# Reading an antibody interface on a DUF961 protein

The antibody Fv in this study covers a patch of strands and loops, with a short helix at its edge, on a DUF961 domain-containing protein from Bacilli. The surface mixes hydrophobic side chains with acidic and basic ones.

Target sequence: MKITMTEAVVKESFGDILYIGCEVKREYDRELPELERPIKSATVTVGAEKYDKSIEIKLEADEKGAIHLPNVKKFAKVKMTDFIYDPKAKANTFSGGDSGETTAWGTLNENFTATTVQAVNPADKLADENGEKNK

Starting antibody: VH: EVQLVESGAEVKKPGSSVKVSCKASGYNSKFYLIHWVRQAPGQGLEWMGGILHMYGEKYYAQKFQGRVTITADESTSTAYMELSSLRSEDTAVYYCARSFFSSPSKMDVWGQGTTVTVSS VL: QSALTQPASVSGSLGQSVTISCTGTSSDIGGYNGVSWYQQHPGKAPNLMIYETTRSSGVSNRFSGSKSGNTASLTISGLQAEDEADYYCSSADSNNRVVFGGGTKLTVL

Predicted structure:
Amino acid sequence: MKITMTEAVVKESFGDILYIGCEVKREYDRELPELERPIKSATVTVGAEKYDKSIEIKLEADEKGAIHLPNVKKFAKVKMTDFIYDPKAKANTFSGGDSGETTAWGTLNENFTATTVQAVNPADKLADENGEKNK
Amino acid sequence: EVQLVESGAEVKKPGSSVKVSCKASGYNSKFYLIHWVRQAPGQGLEWMGGILHMYGEKYYAQKFQGRVTITADESTSTAYMELSSLRSEDTAVYYCARSFFSSPSKMDVWGQGTTVTVSS
Amino acid sequence: QSALTQPASVSGSLGQSVTISCTGTSSDIGGYNGVSWYQQHPGKAPNLMIYETTRSSGVSNRFSGSKSGNTASLTISGLQAEDEADYYCSSADSNNRVVFGGGTKLTVL
Repeated sequence: MKITMTEAVVKESFGDILYIGCEVKREYDRELPELERPIKSATVTVGAEKYDKSIEIKLEADEKGAIHLPNVKKFAKVKMTDFIYDPKAKANTFSGGDSGETTAWGTLNENFTATTVQAVNPADKLADENGEKNK
Repeated sequence: EVQLVESGAEVKKPGSSVKVSCKASGYNSKFYLIHWVRQAPGQGLEWMGGILHMYGEKYYAQKFQGRVTITADESTSTAYMELSSLRSEDTAVYYCARSFFSSPSKMDVWGQGTTVTVSS
Repeated sequence: QSALTQPASVSGSLGQSVTISCTGTSSDIGGYNGVSWYQQHPGKAPNLMIYETTRSSGVSNRFSGSKSGNTASLTISGLQAEDEADYYCSSADSNNRVVFGGGTKLTVL
């Protein structure tokens, strides 16, 4: 079940959101310089005022298939567009036999996606394409 | 429970140094600044500097540049403030306080203060 | 570098309202960093009352904050004896340096 993370929900649950960095994975293409290779995926790491873990946000392509990298100074206050929380509970088991002594535990995979991650304060934008540099 | 616990009171001679500690607990200190704010007897609050714990980014008030050193030990969640070349006017209560990095003046948790007395 | 400017003292009778001003510059109060208000009783650490217009948890709605240009204001309505304290404003400049006002002693008559 996907949960739309409105600005009100983000403010109440997480507080301020702080940009940490972006990890960019690119398609392999030996005929292009690394930075000119098409973007395969991008994951933004943010910190939250009211949450004790770093949050990883997978960037979704826009309707034209483009992934928009953040153009934001490290530690800037940010906001997200189309911010979705898609938590997935996973049951884990370990068993020495099929119905005997089974140990079971749950994990919660907290999946976050967004279309963009943007500076709240325009002064926190980078002057140029530095968002691609995963800094 | 979020807490900042400072080291005990100090009595120092002029010309010496003092190092005050501030141990943080009950929150993820990675994205928070730890500030040092002092208050001389009968006087106002004076910001000395701060540190962003995990990343080691340091910020100093111009007045204290060269005399104050702020450090942190991430493994113990402890920040330190060292003030050198002490004078009698450095007699004050020294507070540590935290703020989230995006809102530096929003110091929502304070230590109880460390009294430093500089006398001959 | 410069302290924010506050009146040295203000007073008001029980049940009245008072406003404490805090004047800075375009690089602090007039900038993008928010304004904080602290209450300090004698012998105690400062206590954050308001950031911008948002009250800290447990702070009475009698306290409100506002800002216009380079001046921020703290308004306390329905004054009570416990409101007698020192009040400090604070902001930060574009270099993440925090500044405090000189403080205002509030006397409740």

Target L18, I20 and F75 supply hydrophobic surface, while D16, E49, D52 and K77 carry charge. Antibody residues are marked VH or VL and numbered sequentially along each chain. All structures and effects on binding here come from computational models of the complex, and none is measured.

## Mutant 1

Problem: What happens when the starting antibody receives VH E57->T and VL Y32->F?

Solution: It ranks lower, so the start remains the working design. Originally, VH E57 grazes target F75, and VL Y32 lies against target N121 and P122. The mutant gives up a charge and a hydroxyl, but it cannot be placed reliably, and neither loss can be singled out.

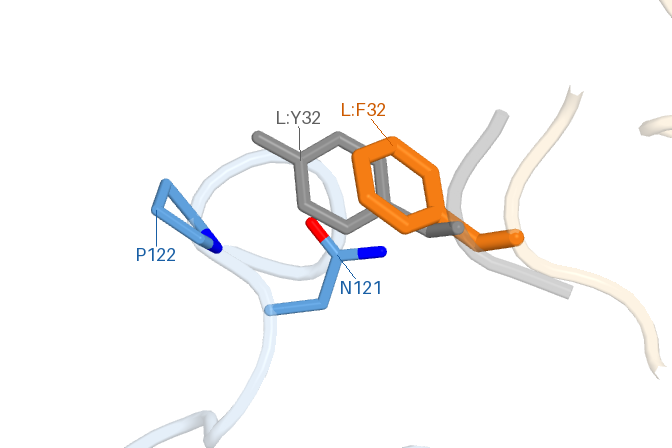
VL Y32->F beside target N121 and P122, with the old side chain gray, the new one orange and target residues blue. Dashes in these pictures mark polar contacts in a single prediction; the text counts only contacts that most of the models share.

## Mutant 2

Problem: How does VH F100->W in CDR-H3 fare?

Solution: Computed binding goes down, and phenylalanine stays. Its ring rests against target D16, L18, A48 and E49. Tryptophan may be too bulky for that site, though the mutant yields no dependable structure to check.

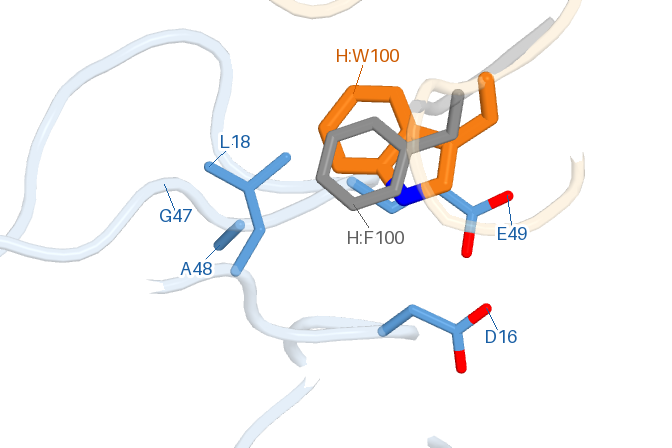
VH F100->W with target D16, L18, G47, A48 and E49.

## Mutant 3

Problem: What follows from VH F101->G in CDR-H3?

Solution: The mutation is predicted to stabilize the complex and enters the working design. Phenylalanine leans on target F75, whereas glycine only brushes L18 and F75. Elsewhere, VH F31 gains contact with target S54, VH Y55 with target I20, and VH E57 with target F75, although VH S102 loses its hydrogen bond to target D16. Removing the ring may let the neighboring loops settle closer.

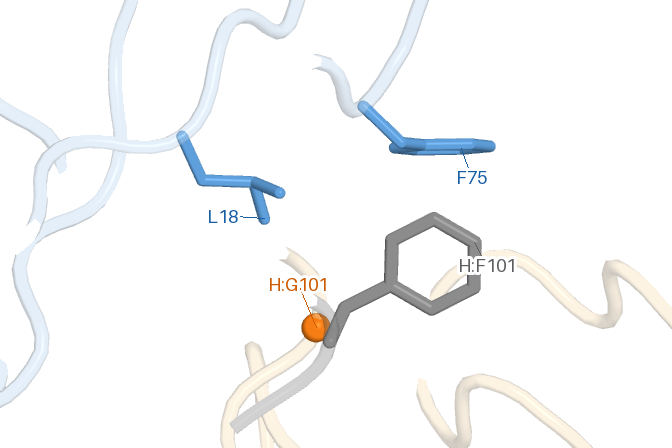
VH F101->G with target L18 and F75.

## Mutant 4

Problem: What is the effect of VH K30->Q with VL S94->D?

Solution: The predicted effect is positive, and both are kept. In CDR-H1, glutamine gives up lysine's hydrogen bond to target S54. In CDR-L3, where serine has no lasting contact, aspartate hydrogen-bonds to target N121 and touches A123. VH F100 also reaches target G47. A carboxylate suits asparagine's amide, which offers a plausible explanation, but neither mutation is tested alone.

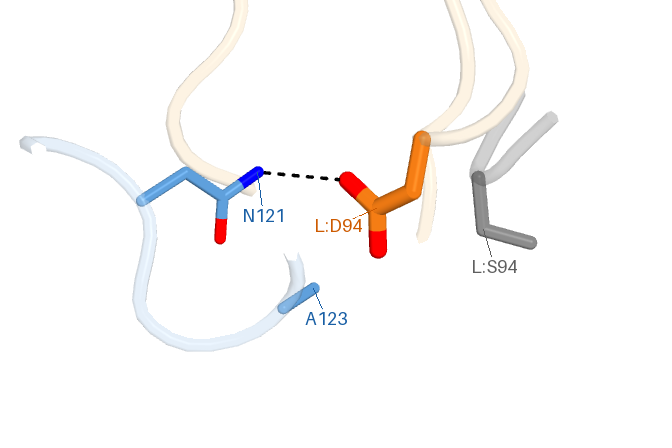
VL S94->D with target N121 and A123.

## Mutant 5

Problem: How does the design respond to VH G101->A with VH S102->F?

Solution: Computed binding falls sharply, and both are dropped. In the working design, VH G101 skims target L18 and F75, and VH S102 sits against target L18 and K77. The mutant has no trustworthy placement. Added bulk or lost glycine flexibility could disturb CDR-H3.

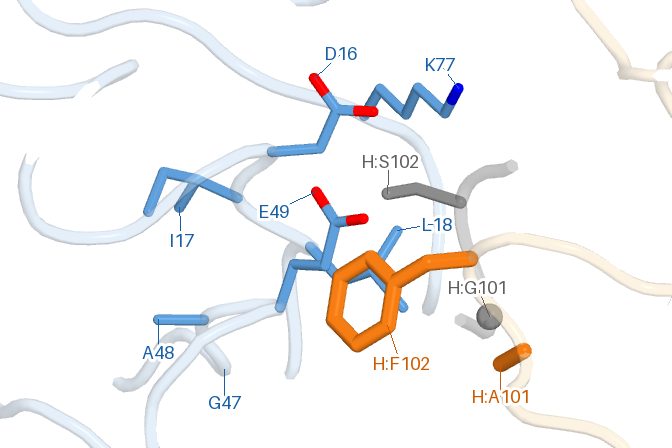
VH G101->A and VH S102->F with target D16, I17, L18, G47, A48, E49 and K77.

## Mutant 6

Problem: What does VH S29->L in CDR-H1 do?

Solution: Computed binding is essentially unchanged, and the working design keeps serine. Neither side chain holds a contact with the target, so the extra hydrophobic surface apparently finds no partner there.

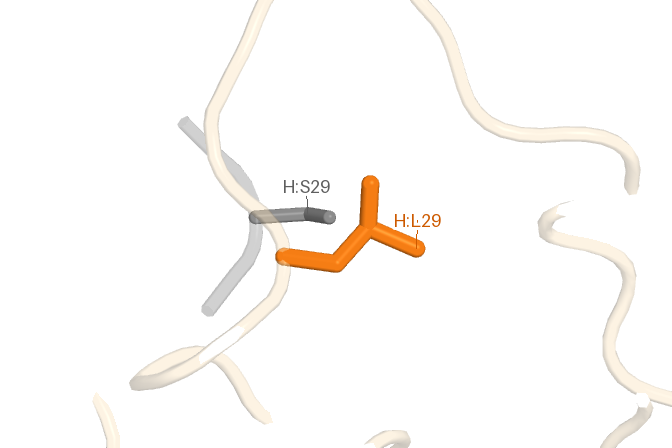
VH S29->L, with no target residue near enough to draw.

## Mutant 7

Problem: Where does VH E57->W in CDR-H2 rank?

Solution: It ranks far lower, so glutamate stays. Glutamate lies against target F75, but tryptophan only grazes K74 and F75. Contacts of VH F31 with target L18, VH Y55 with target I20 and VH F100 with target I17 disappear. VH Y55 gains target K74, and VH S102 hydrogen-bonds to target D16. The large ring seems to shift the antibody off its hydrophobic footing.

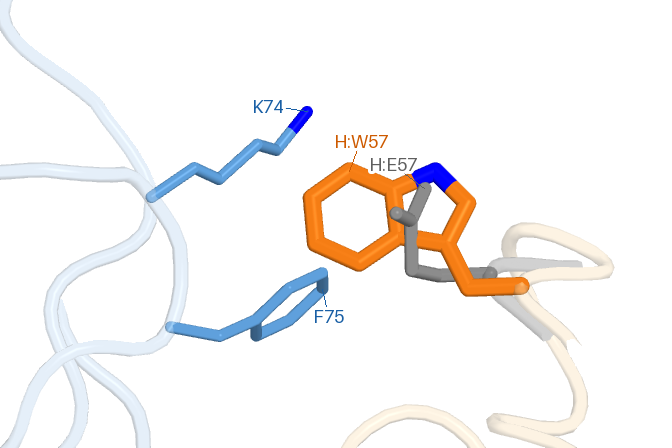
VH E57->W with target K74 and F75.

## Mutant 8

Problem: What results from VH Q30->Y with VL D94->L?

Solution: The mutant is predicted to bind much more weakly and is set aside. Tyrosine loses glutamine's faint contact with target S54. Leucine cannot make aspartate's hydrogen bond to target N121 and scarcely reaches A123. This polar loss may outweigh the new contacts of VH M54 with target I20 and VH Y55 with target K74, though either mutation could be responsible.

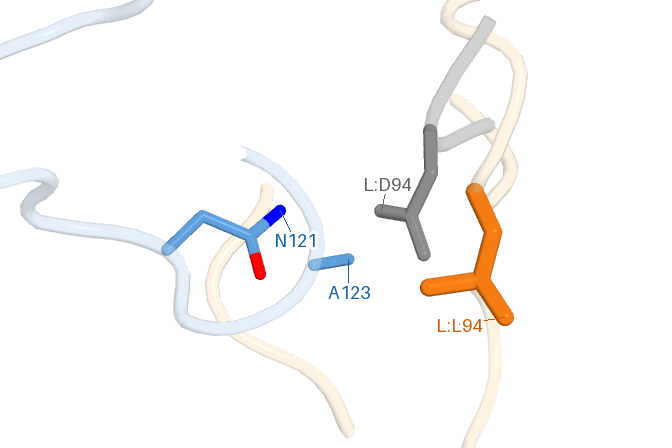
VL D94->L with target N121 and A123.

## Mutant 9

Problem: How do VH L52->W and VH S102->K fare together?

Solution: They are predicted to destabilize the complex greatly, and neither is kept. In CDR-H2, tryptophan retains leucine's contact with target F75 and adds L18. Lysine trades serine's contacts with target L18 and K77 for F75. VH Y55, VH E57 and VH F100 all lose packing, and VH D108 approaches the like-charged target E49. Crowding and repulsion may outweigh a new hydrogen bond from VL T54 to target K11.

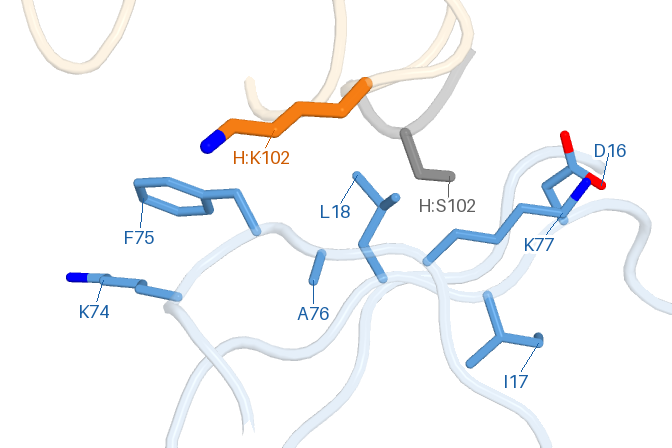
VH S102->K with target D16, I17, L18, K74, F75, A76 and K77.

## Mutant 10

Problem: What is the effect of VH F100->L?

Solution: The predicted effect is strongly negative, so phenylalanine remains. It spans target D16 to L18 and G47 to E49, while the leucine mutant finds no reliable binding position. Given the tryptophan result, the site appears to select for the size and flat shape of a phenyl ring.

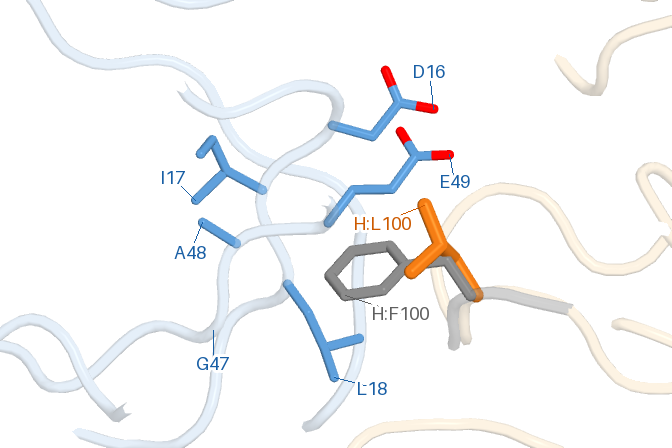
VH F100->L, overlaid on the working design's pose, with target D16, I17, L18, G47, A48 and E49.

## Mutant 11

Problem: What happens with VH S102->R alone?

Solution: Computed binding goes down, and serine stays. Arginine leaves target L18 and K77 for F75 and A76, and the residue forms hydrogen bonds with the target backbone at K74 and F75. CDR-H2 also gains contacts there. However, VH N28 and VH Y32 lose their hydrogen bonds to the backbone of target D52 and E49, and VH F31 leaves target S54. Gains on one side seem to cost CDR-H1 its hold on the other.

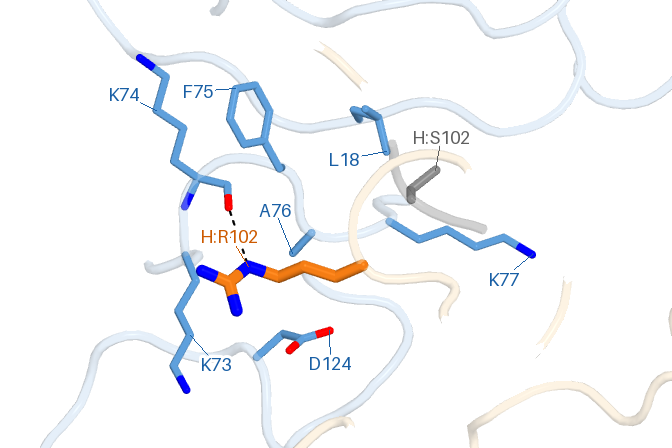
VH S102->R with target L18, K73, K74, F75, A76, K77 and D124.

## Mutant 12

Problem: Where does VH F100->R with VL Y32->G rank?

Solution: The pair ranks far lower and is discarded. Arginine puts a flexible, charged chain where phenylalanine covers target L18 and its neighbors. Glycine removes the CDR-L1 ring lying along target V120, N121 and P122. Lost aromatic packing is a likely cause, but the mutant's placement is too uncertain to confirm it.

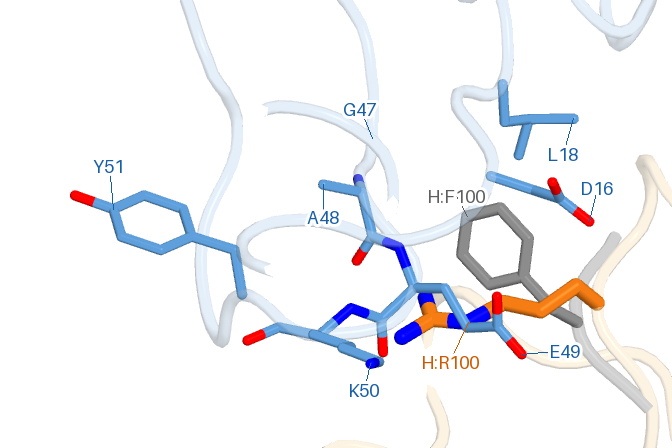
VH F100->R, overlaid on the working design's pose, with target D16, L18, G47, A48, E49, K50 and Y51.

## Mutant 13

Problem: What does VH S29->L do when joined by VH H53->F in CDR-H2?

Solution: This mutant is predicted to bind more tightly and becomes the working design. Neither position steadily touches the target before or after, so contacts do not explain the gain. Because VH S29->L alone is neutral, VH H53->F appears to matter, by itself or together with the leucine.

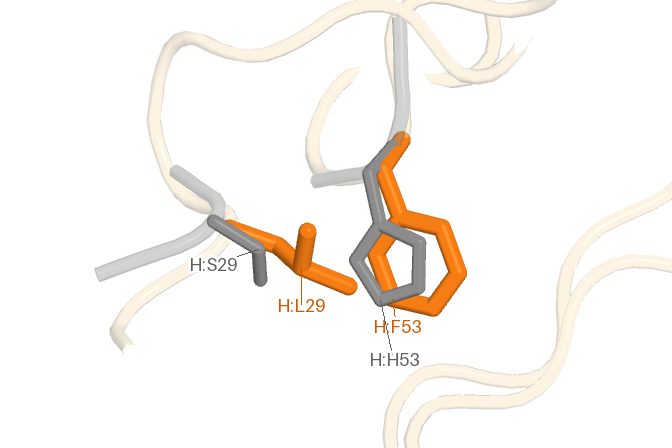
VH S29->L and VH H53->F, with no target residue near enough to draw.

## Mutant 14

Problem: How does VH S103->P in CDR-H3 fare?

Solution: Computed binding drops steeply, and serine is retained. Its hydrogen bond to target D16 vanishes, and proline makes no lasting contact. VH S102 also loses a hydrogen bond to the target I17 backbone, while VH F100 leaves target G47 and VH Y55 leaves target I20. Proline cannot donate a hydrogen bond, and its rigid ring probably reshapes the loop.

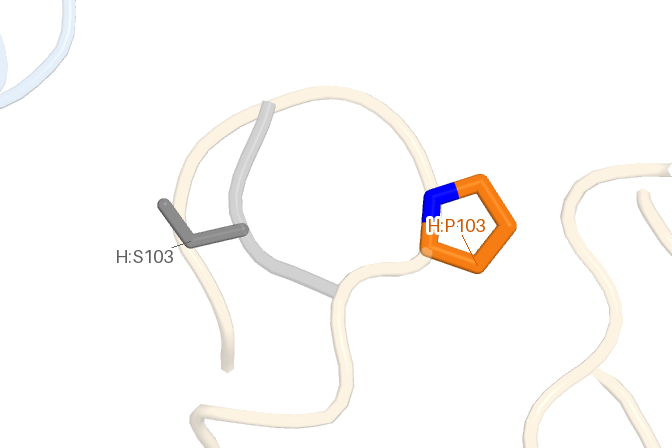
VH S103->P, with the earlier antibody overlaid on the new pose and no target residue near enough to draw.

## Mutant 15

Problem: What do VH F100->R and VL Y32->G do in the updated working design?

Solution: Again they are predicted to destabilize the complex severely, and both are rejected. The rings that cover the target around L18 and P122 are gone, and no convincing pose emerges. The mutations at VH 29 and 53 evidently do not compensate.

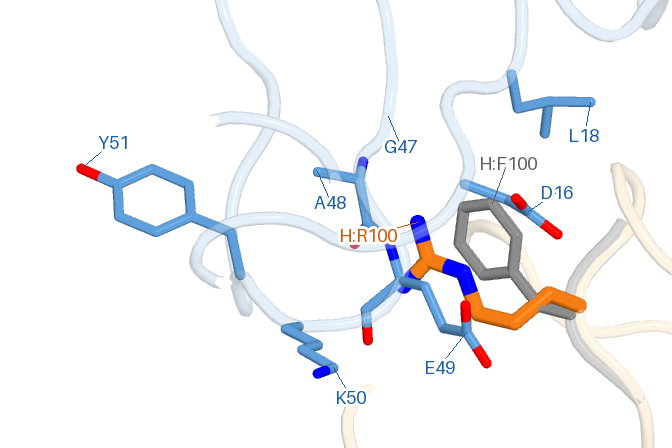
VH F100->R, superposed on the working design's pose, with target D16, L18, G47, A48, E49, K50 and Y51.

## What this target wants

The best design is mutant 13, carrying VH S29->L, K30->Q, H53->F and F101->G, plus VL S94->D. It ranks far higher than the start, and its interface is predicted with moderate confidence.

Final antibody: VH: EVQLVESGAEVKKPGSSVKVSCKASGYNLQFYLIHWVRQAPGQGLEWMGGILFMYGEKYYAQKFQGRVTITADESTSTAYMELSSLRSEDTAVYYCARSFGSSPSKMDVWGQGTTVTVSS VL: QSALTQPASVSGSLGQSVTISCTGTSSDIGGYNGVSWYQQHPGKAPNLMIYETTRSSGVSNRFSGSKSGNTASLTISGLQAEDEADYYCSSADDNNRVVFGGGTKLTVL

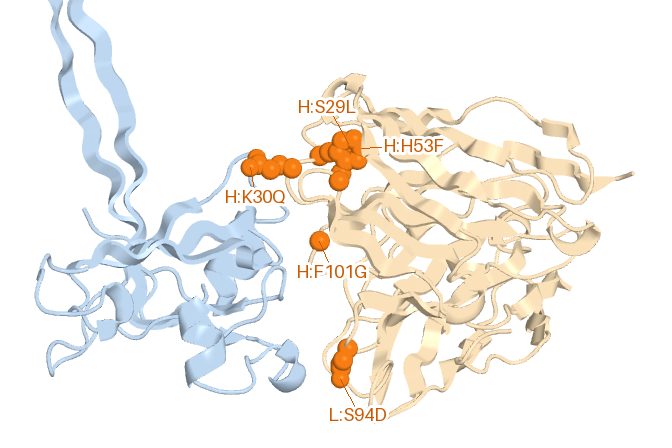
The final complex, with the target pale blue, the antibody pale orange and side chains that differ from the start as orange spheres.

The predictions favor an aromatic core: phenylalanine at VH 100 across target D16 to L18 and G47 to E49, with VH F31 on target L18 and I20. VH L52, VH Y55 and VH E57 gather around target F75, and VL Y32 covers target V120 to P122.

They also favor polar partners around that core: VH S103 for target D16, VH Y32 for the target E49 backbone, VH K106 for a salt bridge to target E49, and VL D94 for target N121. Small residues suit VH 101 to 103, where glycine followed by two serines fares best among the combinations tried.

The models argue against tryptophan or leucine at VH 100, removing the rings at VH 100 and VL 32 together, bulky residues at VH 57 or 102, and proline at VH 103. New contacts near target K74 and F75 bring no predicted benefit in the mutants that give up established packing to make them.